The target was a transcriptional repressor from Actinomycetota, or possibly one domain of it. Its binding site was a largely helical surface, bordered by strands and a loop.

Target sequence: MSCARPPRTGGSSTVAAGAGTTDLHRQVDERLRARDQRYTESRRQIVDALAANSGPVTLPTLLASAPSLAQSSAYRNLSVLEEAGIVRRLVHGADHAFYELAEDLTGHHHHLVCERCGSVQDFTLGARVEQSLDEAIDDLVRAKGFAARHHAIDIFGLCADCS

The starting design, an 89-residue minibinder: SAVEEILAAVKKELEEEIKKNGKEPKRGMGEHDFLYHLYKYIKKVAKKEKGDNVSEKELDEIMEEAMKYHEKNPELKDELKYLVRLVVN

This is the structural model for those sequences.
């Protein structure tokens, strides 16, 4: 009679970011199913590779971390994950794109971008600062009738090695 | 087959864009970033030519053949990267 329990069959949208890898894969599966997609082994390998890295990665690094993935299908699978909101593609210039898991899967964070070497580092703001920022954004968007979904801060400069 | 038809359309369109635009200064793009954009372009052409009748397996086959074409024409690599960026974006 109990055909589905929320923890096992998905359908929950309240899963917190930063949970263990089992919870991450459950959330990914739910988002893929919501778009009529399967959480294949190829897609799992991509998610695992992104979860294992401490920050956004370039496509060569991502592909090297999933060597059994056929190259021709890797681009399709990555596109599916991006369209499902599981993977975020970061473009900071003409030369390179970086990839990371969506922040509501891993926690809210921002980026430091080195303009010389292209490195990307994660950083967080304190909870008080984030709350003040959220409140200011809410006031602005309410006044303009805009339905905001999230924000991101990219700070451009030189990393320690390039400064 | 649908794979052969779509691949021919992709090849023809890329070759025509190269002739029309000529060579441009290198802008720098990683090989895999180029191939990701090429996939997006292939998907766009496939949708235009056959609608929703192209399977994921067929898209992978088209992409594999496009990658072989790219490998055979290394002298056009930078031009193709530039043109793909203009067309896809």
């Amino acid at each position: 009679m109990s055909c589905a329990r929320p923890p096992r069959t998905g359908g929950s949208s309240t899963v917190a970011a930063g949970a263990g890898t089992t919870d991450l894969h459950r959330q990914v599966d739910e988002r893929l199913r919501a778009r009529d997609q399967r959480y294949t082994e190829s897609r799992r390998q991509i998610v695992d590779a992104l979860a294992a890295n401490s920050g956004p990665v370039t496509l060569p690094t991502l592909l090297a971390s999933a060597p059994s993935l056929a190259q021709s299908s890797a681009y399709r699978n990555l596109s599916v994950l991006e369209e499902a909101g599981i993977v975020r593609r970061l473009v900071h210039g003409a030369d390179h794109a970086f990839y990371e898991l969506a922040e509501d899967l891993t926690g809210h964070h921002h980026h430091l971008v080195c303009e010389r070497c292209g490195s990307v580092q994660d950083f967080t703001l304190g909870a008080r600062v984030e709350q003040s920022l959220d409140e200011a954004i809410d006031d602005l968007v309410r006044a303009k009738g805009f339905a905001a979904r999230h924000h991101a801060i990219d700070i451009f400069g030189l990393c320690a090695d390039c400064s | 087959s649908a794979v052969e038809e779509i691949l021919a359309a992709v090849k023809k369109e890329l070759e025509e864009e190269i002739k029309k635009n000529g060579k441009e200064p290198k802008r720098g793009m990683g090989e895999h970033d180029f191939l990701y954009h090429l996939y997006k372009y292939i998907k766009k052409v496939a949708k235009k030519e056959k609608g929703d009748n192209v399977s994921e397996k067929e898209l992978d086959e088209i992409m594999e053949e496009a990658m072989k074409y790219h490998e055979k024409n290394p002298e056009l690599k930078d031009e193709l990267k530039y043109l793909v960026r203009l067309v896809v974006n």

All structures and binding changes here were predicted by a computational model rather than observed. Each mutant was built on and compared with the best design so far, called the template. Swaps always refer to binder residues.

## Mutant 1: Y39M

Tyr39, in the binder's second helix, rested against target Tyr75, Arg76 and Ser79. All told, the Y39M variant was predicted to bind more strongly, and it became the template.

Methionine kept the contacts with Tyr75 and Arg76, and binder Leu59 now reached that arginine too, although some contacts elsewhere dropped away. A flexible, nonpolar side chain may have fitted here more easily than a rigid ring.

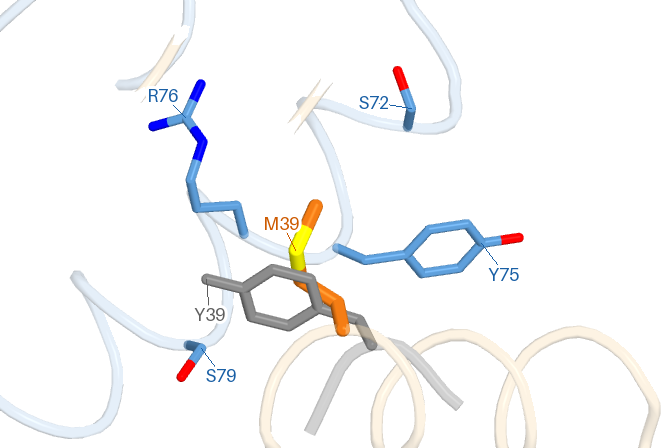
Y39M beside target Ser72, Tyr75, Arg76 and Ser79, with the old side chain gray, the new one orange and target residues blue. Here and below, any dashes link polar atoms that lie close in one sampled model; a bond that most other predictions lack is treated as absent in the text.

## Mutant 2: Y36E

Tyr36, also in helix 2, touched target Leu78, Ser79 and Arg89 and hydrogen-bonded to Glu82. The predicted effect of Y36E on affinity was severely detrimental.

No reliable bound structure emerged. Glutamate removed the ring and would have put a negative charge near the target's Glu82, and either could have hurt.

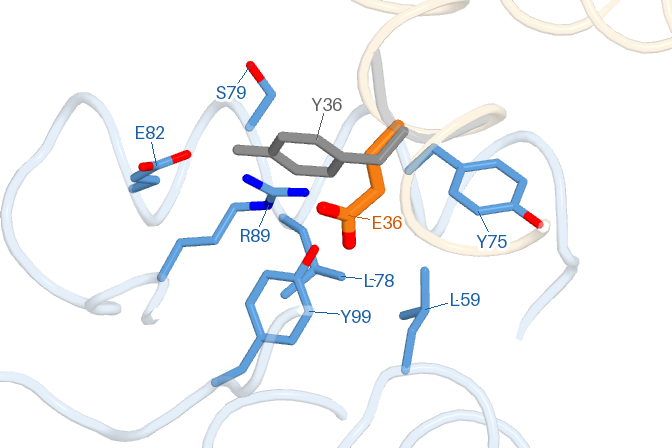
Y36E overlaid on the template's pose, near target Leu78, Ser79, Glu82 and Arg89.

## Mutant 3: R27A/D33A/E56L

The binder's loop residue Arg27 touched target Gly93. Asp33, in helix 2, paired with target Arg89 and contacted His96 and Ala97, while Glu56, in helix 3, formed salt bridges with target Arg43 and Arg76. When it came to R27A/D33A/E56L, modelled binding got much worse.

The binder could not be placed with confidence. Losing acids that faced arginines was a plausible cause, but no single swap could be blamed.

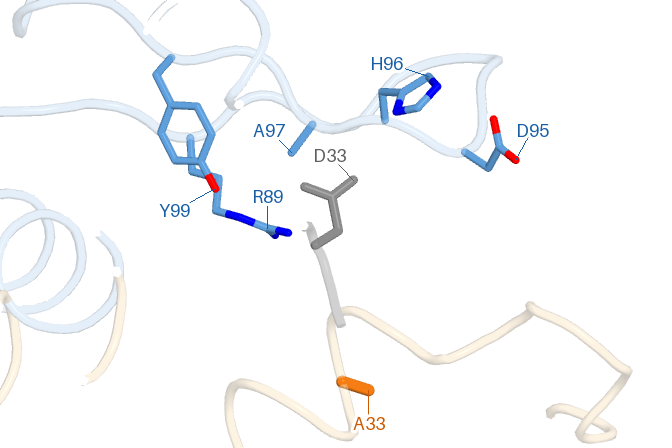
D33A overlaid on the template's pose, near target Arg89, His96 and Ala97.

## Mutant 4: M39G/E56F/D60K

Binder Met39, Glu56 and Asp60 all met target Arg76, the methionine through packing and the two helix 3 acids through salt bridges. Together, the swaps hurt predicted binding badly.

The complex was too uncertain to read. Probably the arginine lost its partners on the binder and was repelled by the incoming lysine.

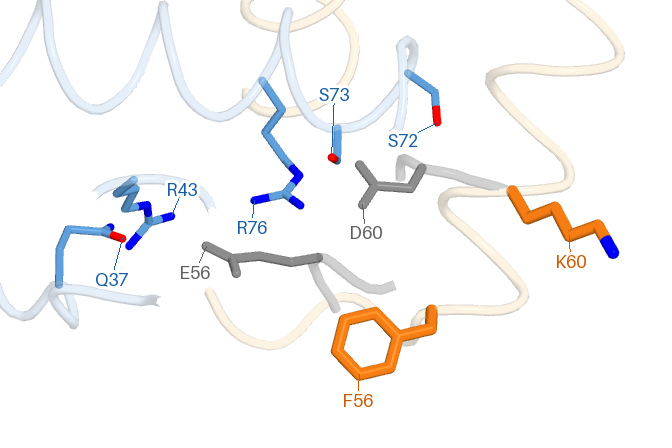
E56F/D60K overlaid on the template's pose, near target Arg43, Ser73 and Arg76.

## Mutant 5: L35A/Y36N/E56L

Leu35, in helix 2, leaned on target Tyr75. Its neighbor Tyr36 lay against target Leu78 and Ser79, and binder Glu56 bridged target Arg43 and Arg76. Overall, this variant was expected to bind far more weakly.

It had no dependable binding geometry. Shrinking two packing residues while removing a charge likely took away too much support.

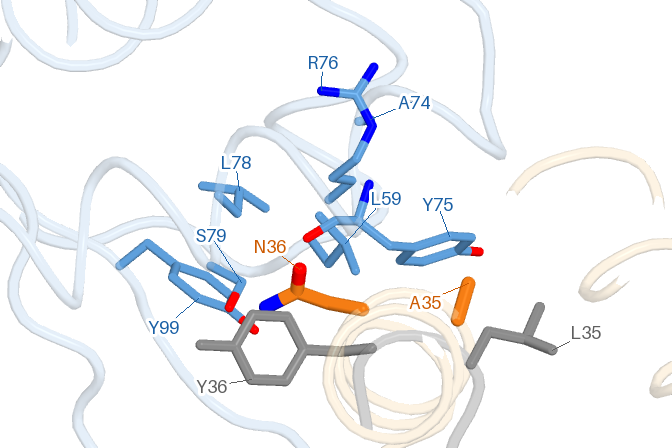
L35A/Y36N overlaid on the template's pose, near target Tyr75, Leu78 and Ser79.

## Mutant 6: E56W/M63K/E64H

Along binder helix 3, Glu56 paired with the target's arginines, Met63 covered target Ser72 and Tyr75, and Glu64 hydrogen-bonded to that serine. The computed effect on affinity was strongly detrimental.

With no trustworthy complex, the cause could only be inferred: the helix lost acids and gained a charge where it had offered a nonpolar surface.

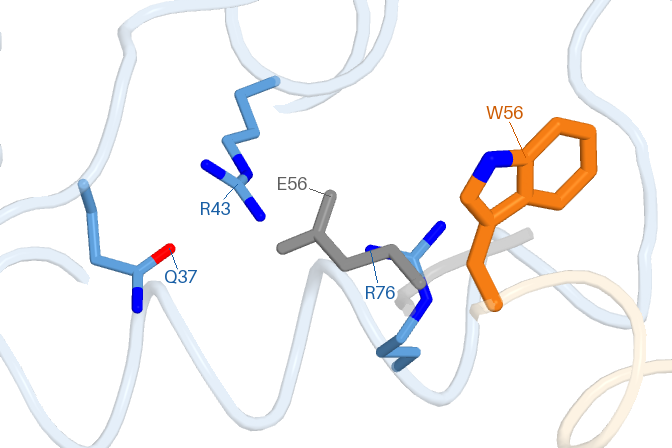
E56W overlaid on the template's pose, near target Gln37, Arg43 and Arg76.

## Mutant 7: H37Q

His37, in helix 2, hydrogen-bonded to target Arg89. With H37Q, predicted binding got better, and the swap joined Y39M in the template.

Glutamine only grazed Arg89, which also lost its salt bridge to binder Asp33. Meanwhile, binder Tyr36 traded that arginine for target Leu59 and Tyr75, and binder His32 reached target Leu63. The benefit may have come from this nonpolar packing by the neighbors.

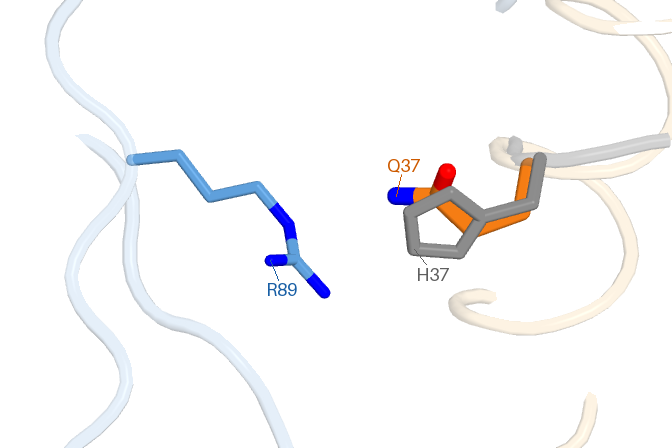
H37Q beside target Arg89.

## Mutant 8: E5K/E24K/Y41L

Glu5 in helix 1, Glu24 in a loop and Tyr41 in helix 2 had no lasting contact with the target. Swapping them left predicted binding about the same, so the template stayed.

The replacements made no steady contact either, which probably explained why even two charge reversals were tolerated.

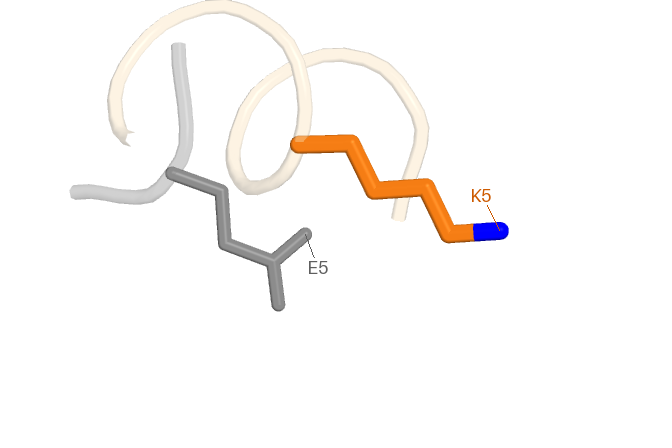
E5K, with no target residue close enough to show.

## Mutant 9: R27N/L35Y/E56Y

Binder Arg27 lay against target Val91 and Gly93, Leu35 against target Tyr75, and Glu56 paired with target Arg43 and Arg76. All told, the variant was predicted to bind more weakly.

Asn27 merely brushed target Asp95, while Tyr35 still met Tyr75. Tyr56 touched Arg76 and hydrogen-bonded to target Gln37, which may have been poor compensation for the salt bridges, though the other swaps could have contributed.

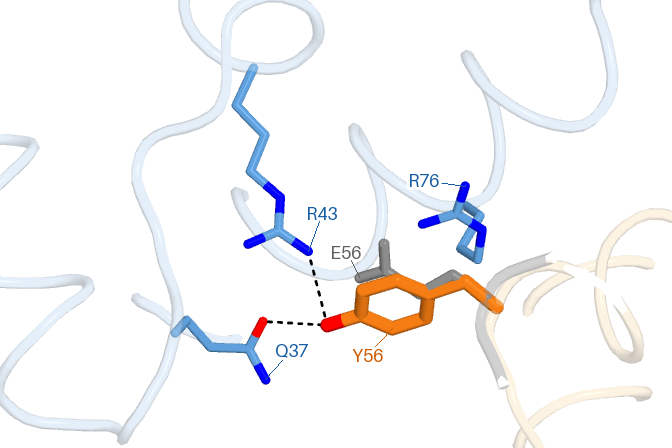
E56Y beside target Gln37, Arg43 and Arg76.

## Mutant 10: G28P/L35G/Y41F

The backbone of binder loop residue Gly28 hydrogen-bonded to target Asp95, Leu35 touched target Tyr75, and Tyr41 had no steady partner. The expected effect on affinity was heavily detrimental.

Pro28 lost the hydrogen bond, Gly35 hardly reached Tyr75, and binder Arg27 let go of the target loop. Proline lacks a backbone NH and glycine lacks a side chain, so either could have done the damage.

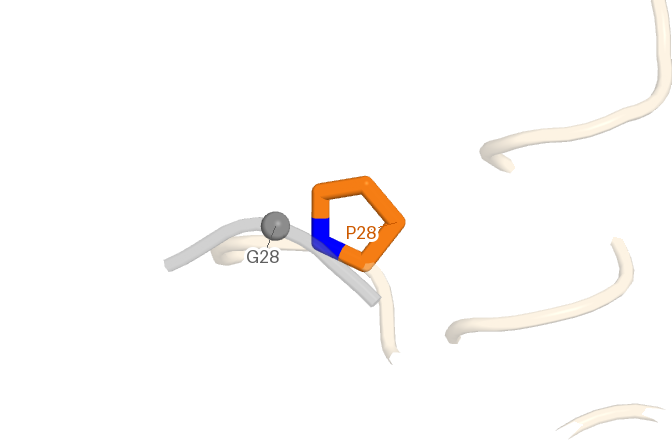
G28P, with the old binder overlaid on the new pose and no target residue close enough to show.

## Mutant 11: Y41L

Here Tyr41, which made no stable target contact, was swapped alone. With Y41L, modelled binding stayed about where it was, and the swap was not kept.

Leucine found no partner either, suggesting that this position contributed little directly.

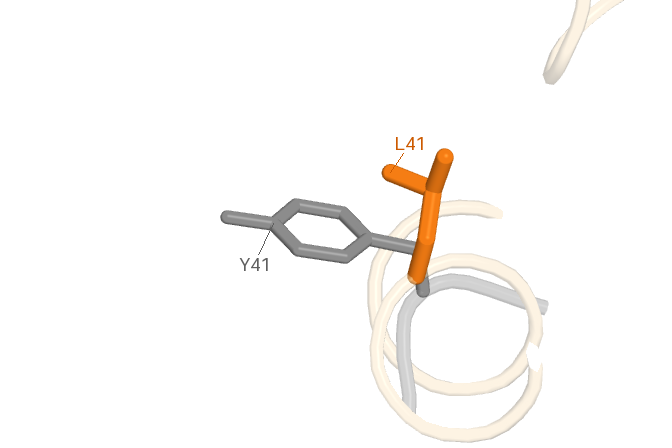
Y41L, with no target residue near enough to draw.

## Mutant 12: E56K/D60N/E64V

Binder Glu56 and Asp60 both formed salt bridges with target Arg76, Glu56 also reached target Arg43, and Glu64 hydrogen-bonded to target Ser72. These swaps sharply hurt predicted binding.

No convincing bound arrangement was found. Removing three acids and pointing a lysine toward two arginines probably spoiled the charge match.

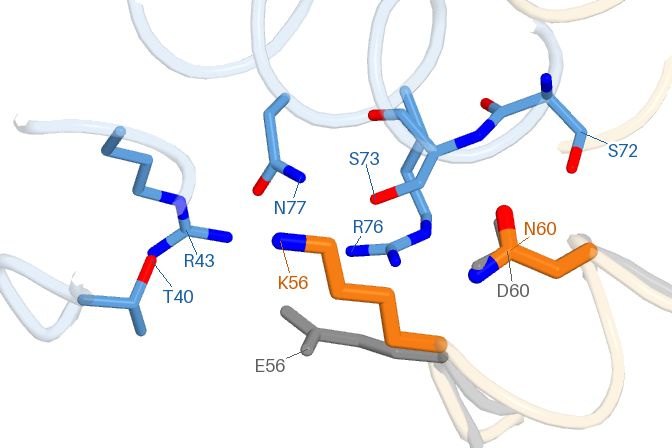
E56K/D60N overlaid on the template's pose, near target Arg43, Ser72, Ser73 and Arg76.

## Mutant 13: G28R/M63W/E64T

Binder Gly28 bonded through its backbone to target Asp95, Met63 sat against target Ser72 and Tyr75, and Glu64 bonded to that serine. On balance, the variant was computed to bind more weakly.

Arg28 gained a salt bridge to Asp95 and Trp63 kept methionine's partners, but Thr64 lost contact. The salt bridges from binder Lys43 to target Glu83 and from binder Glu56 to target Arg43 also disappeared, and these losses perhaps outweighed the gain.

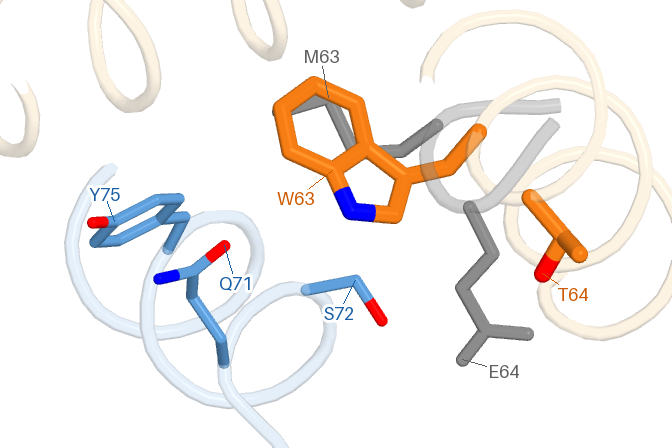
M63W/E64T beside target Gln71, Ser72 and Tyr75.

## Mutant 14: Y36E/L59R/E64D

Binder Tyr36 now nestled among target Leu59, Tyr75, Leu78, Ser79 and Tyr99. In helix 3, the binder's own Leu59 touched target Arg76, and Glu64 bonded to target Ser72. The predicted effect on affinity was very detrimental.

The binder's placement was unresolved. Y36E had been costly alone on an earlier template and might have sufficed, while an arginine facing Arg76 could have added repulsion.

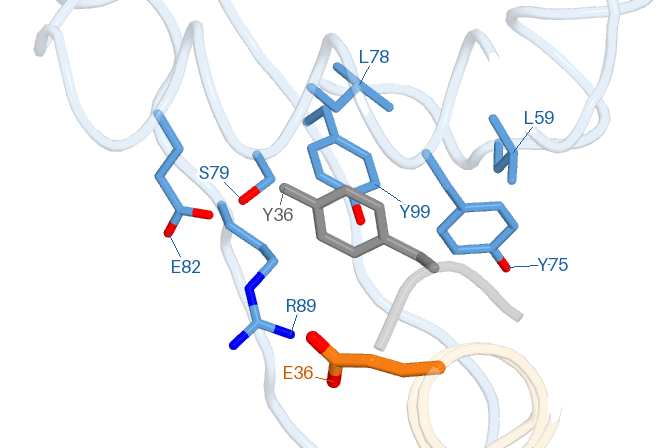
Y36E among target Leu59, Tyr75, Leu78, Glu82 and Tyr99.

## Mutant 15: Y41L/H70G/D78E

Tyr41, His70 and Asp78, in binder helices 2, 3 and 4, all lacked steady target contacts. When these three were swapped, predicted binding got better, and all were carried into the template.

The new residues did not engage the target either. Elsewhere, binder Tyr36 gained a hydrogen bond to the backbone of target Leu78, and binder Asp60 packed against target Arg76. Since Y41L alone was neutral, the gain presumably needed at least one other swap, but the contacts did not explain how.

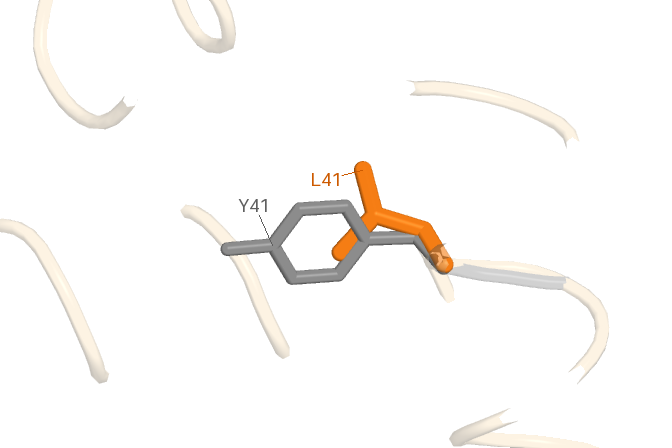
Y41L, with no target residue within drawing range.

## Mutant 16: L35V

Binder Leu35 rested on the target's Tyr75. Shortening it to valine hurt predicted binding a great deal.

Valine still touched Tyr75, but binder His32 lost its hydrogen bond to target Gln71, and binder Tyr36 lost its bonds to the backbone of target Leu78 and Ser79. Valine branches close to the backbone and suits helices less well, so it may have unsettled its neighbors.

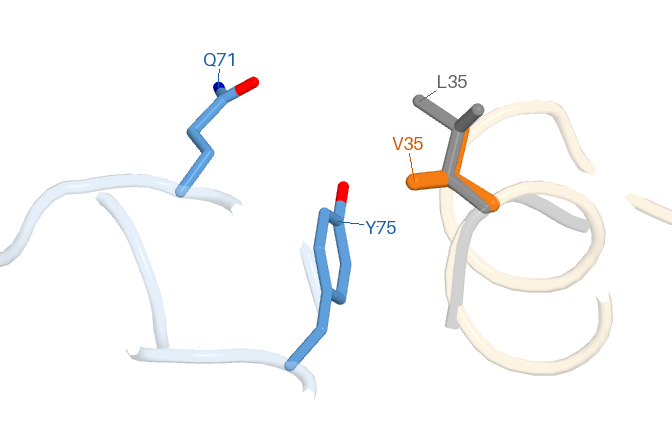
L35V beside target Gln71 and Tyr75.

## Mutant 17: Y36R

Binder Tyr36 packed among the target's leucines and tyrosines, hydrogen-bonding to target Glu82 and the nearby backbone. All told, the Y36R variant was predicted to bind far more weakly.

No credible complex emerged. Arginine might have paired with Glu82, yet both charges fared badly at this position, suggesting that the site favored a neutral aromatic ring.

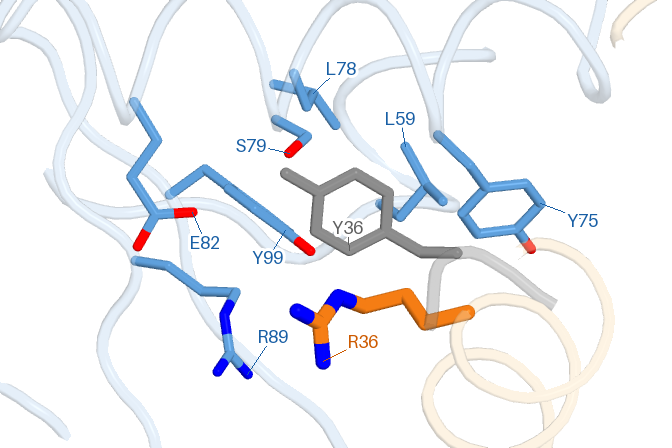
Y36R among target Leu59, Tyr75, Leu78, Glu82 and Tyr99.

## What the predictions favored

The best design was mutant 15, carrying Y39M/H37Q/Y41L/H70G/D78E. Its interface was confidently modelled, and it was predicted to bind far better than the start.

Final sequence: SAVEEILAAVKKELEEEIKKNGKEPKRGMGEHDFLYQLMKLIKKVAKKEKGDNVSEKELDEIMEEAMKYGEKNPELKEELKYLVRLVVN

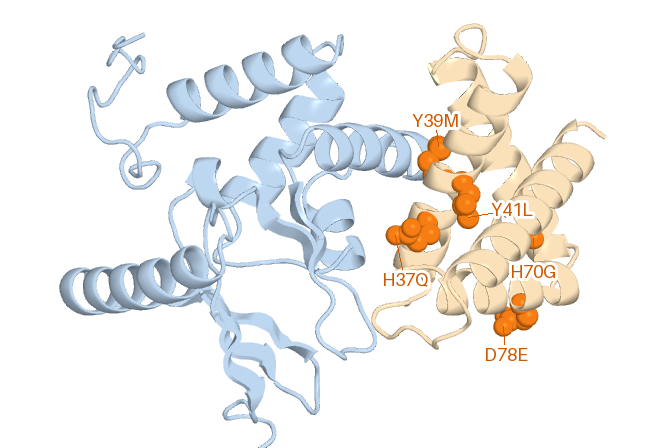
The final complex, with the target pale blue, the binder pale orange and side chains that differ from the start as orange spheres.

On binder helix 2, the predictions favored close packing around target Tyr75. Single swaps gave the clearest support to leucine at 35 and tyrosine at 36, and preferred methionine to tyrosine at 39 and glutamine to histidine at 37. Binder His32 and Asp33 added hydrogen bonds, while Lys40 and Lys43 paired with target Glu82 and Glu83, though none was tested alone.

On helix 3, they favored acids at 56 and 60 facing the target's Arg43 and Arg76 patch, nonpolar side chains at 59 and 63, and glutamate at 64 for target Ser72. That evidence came from combined swaps, as did the case for keeping Arg27 and Gly28 in the binder's loop.

Positions without target contacts were more forgiving. The changes to avoid, by these predictions, were a charge at 36, a smaller side chain at 35, and stripping the acids that faced the target's arginines.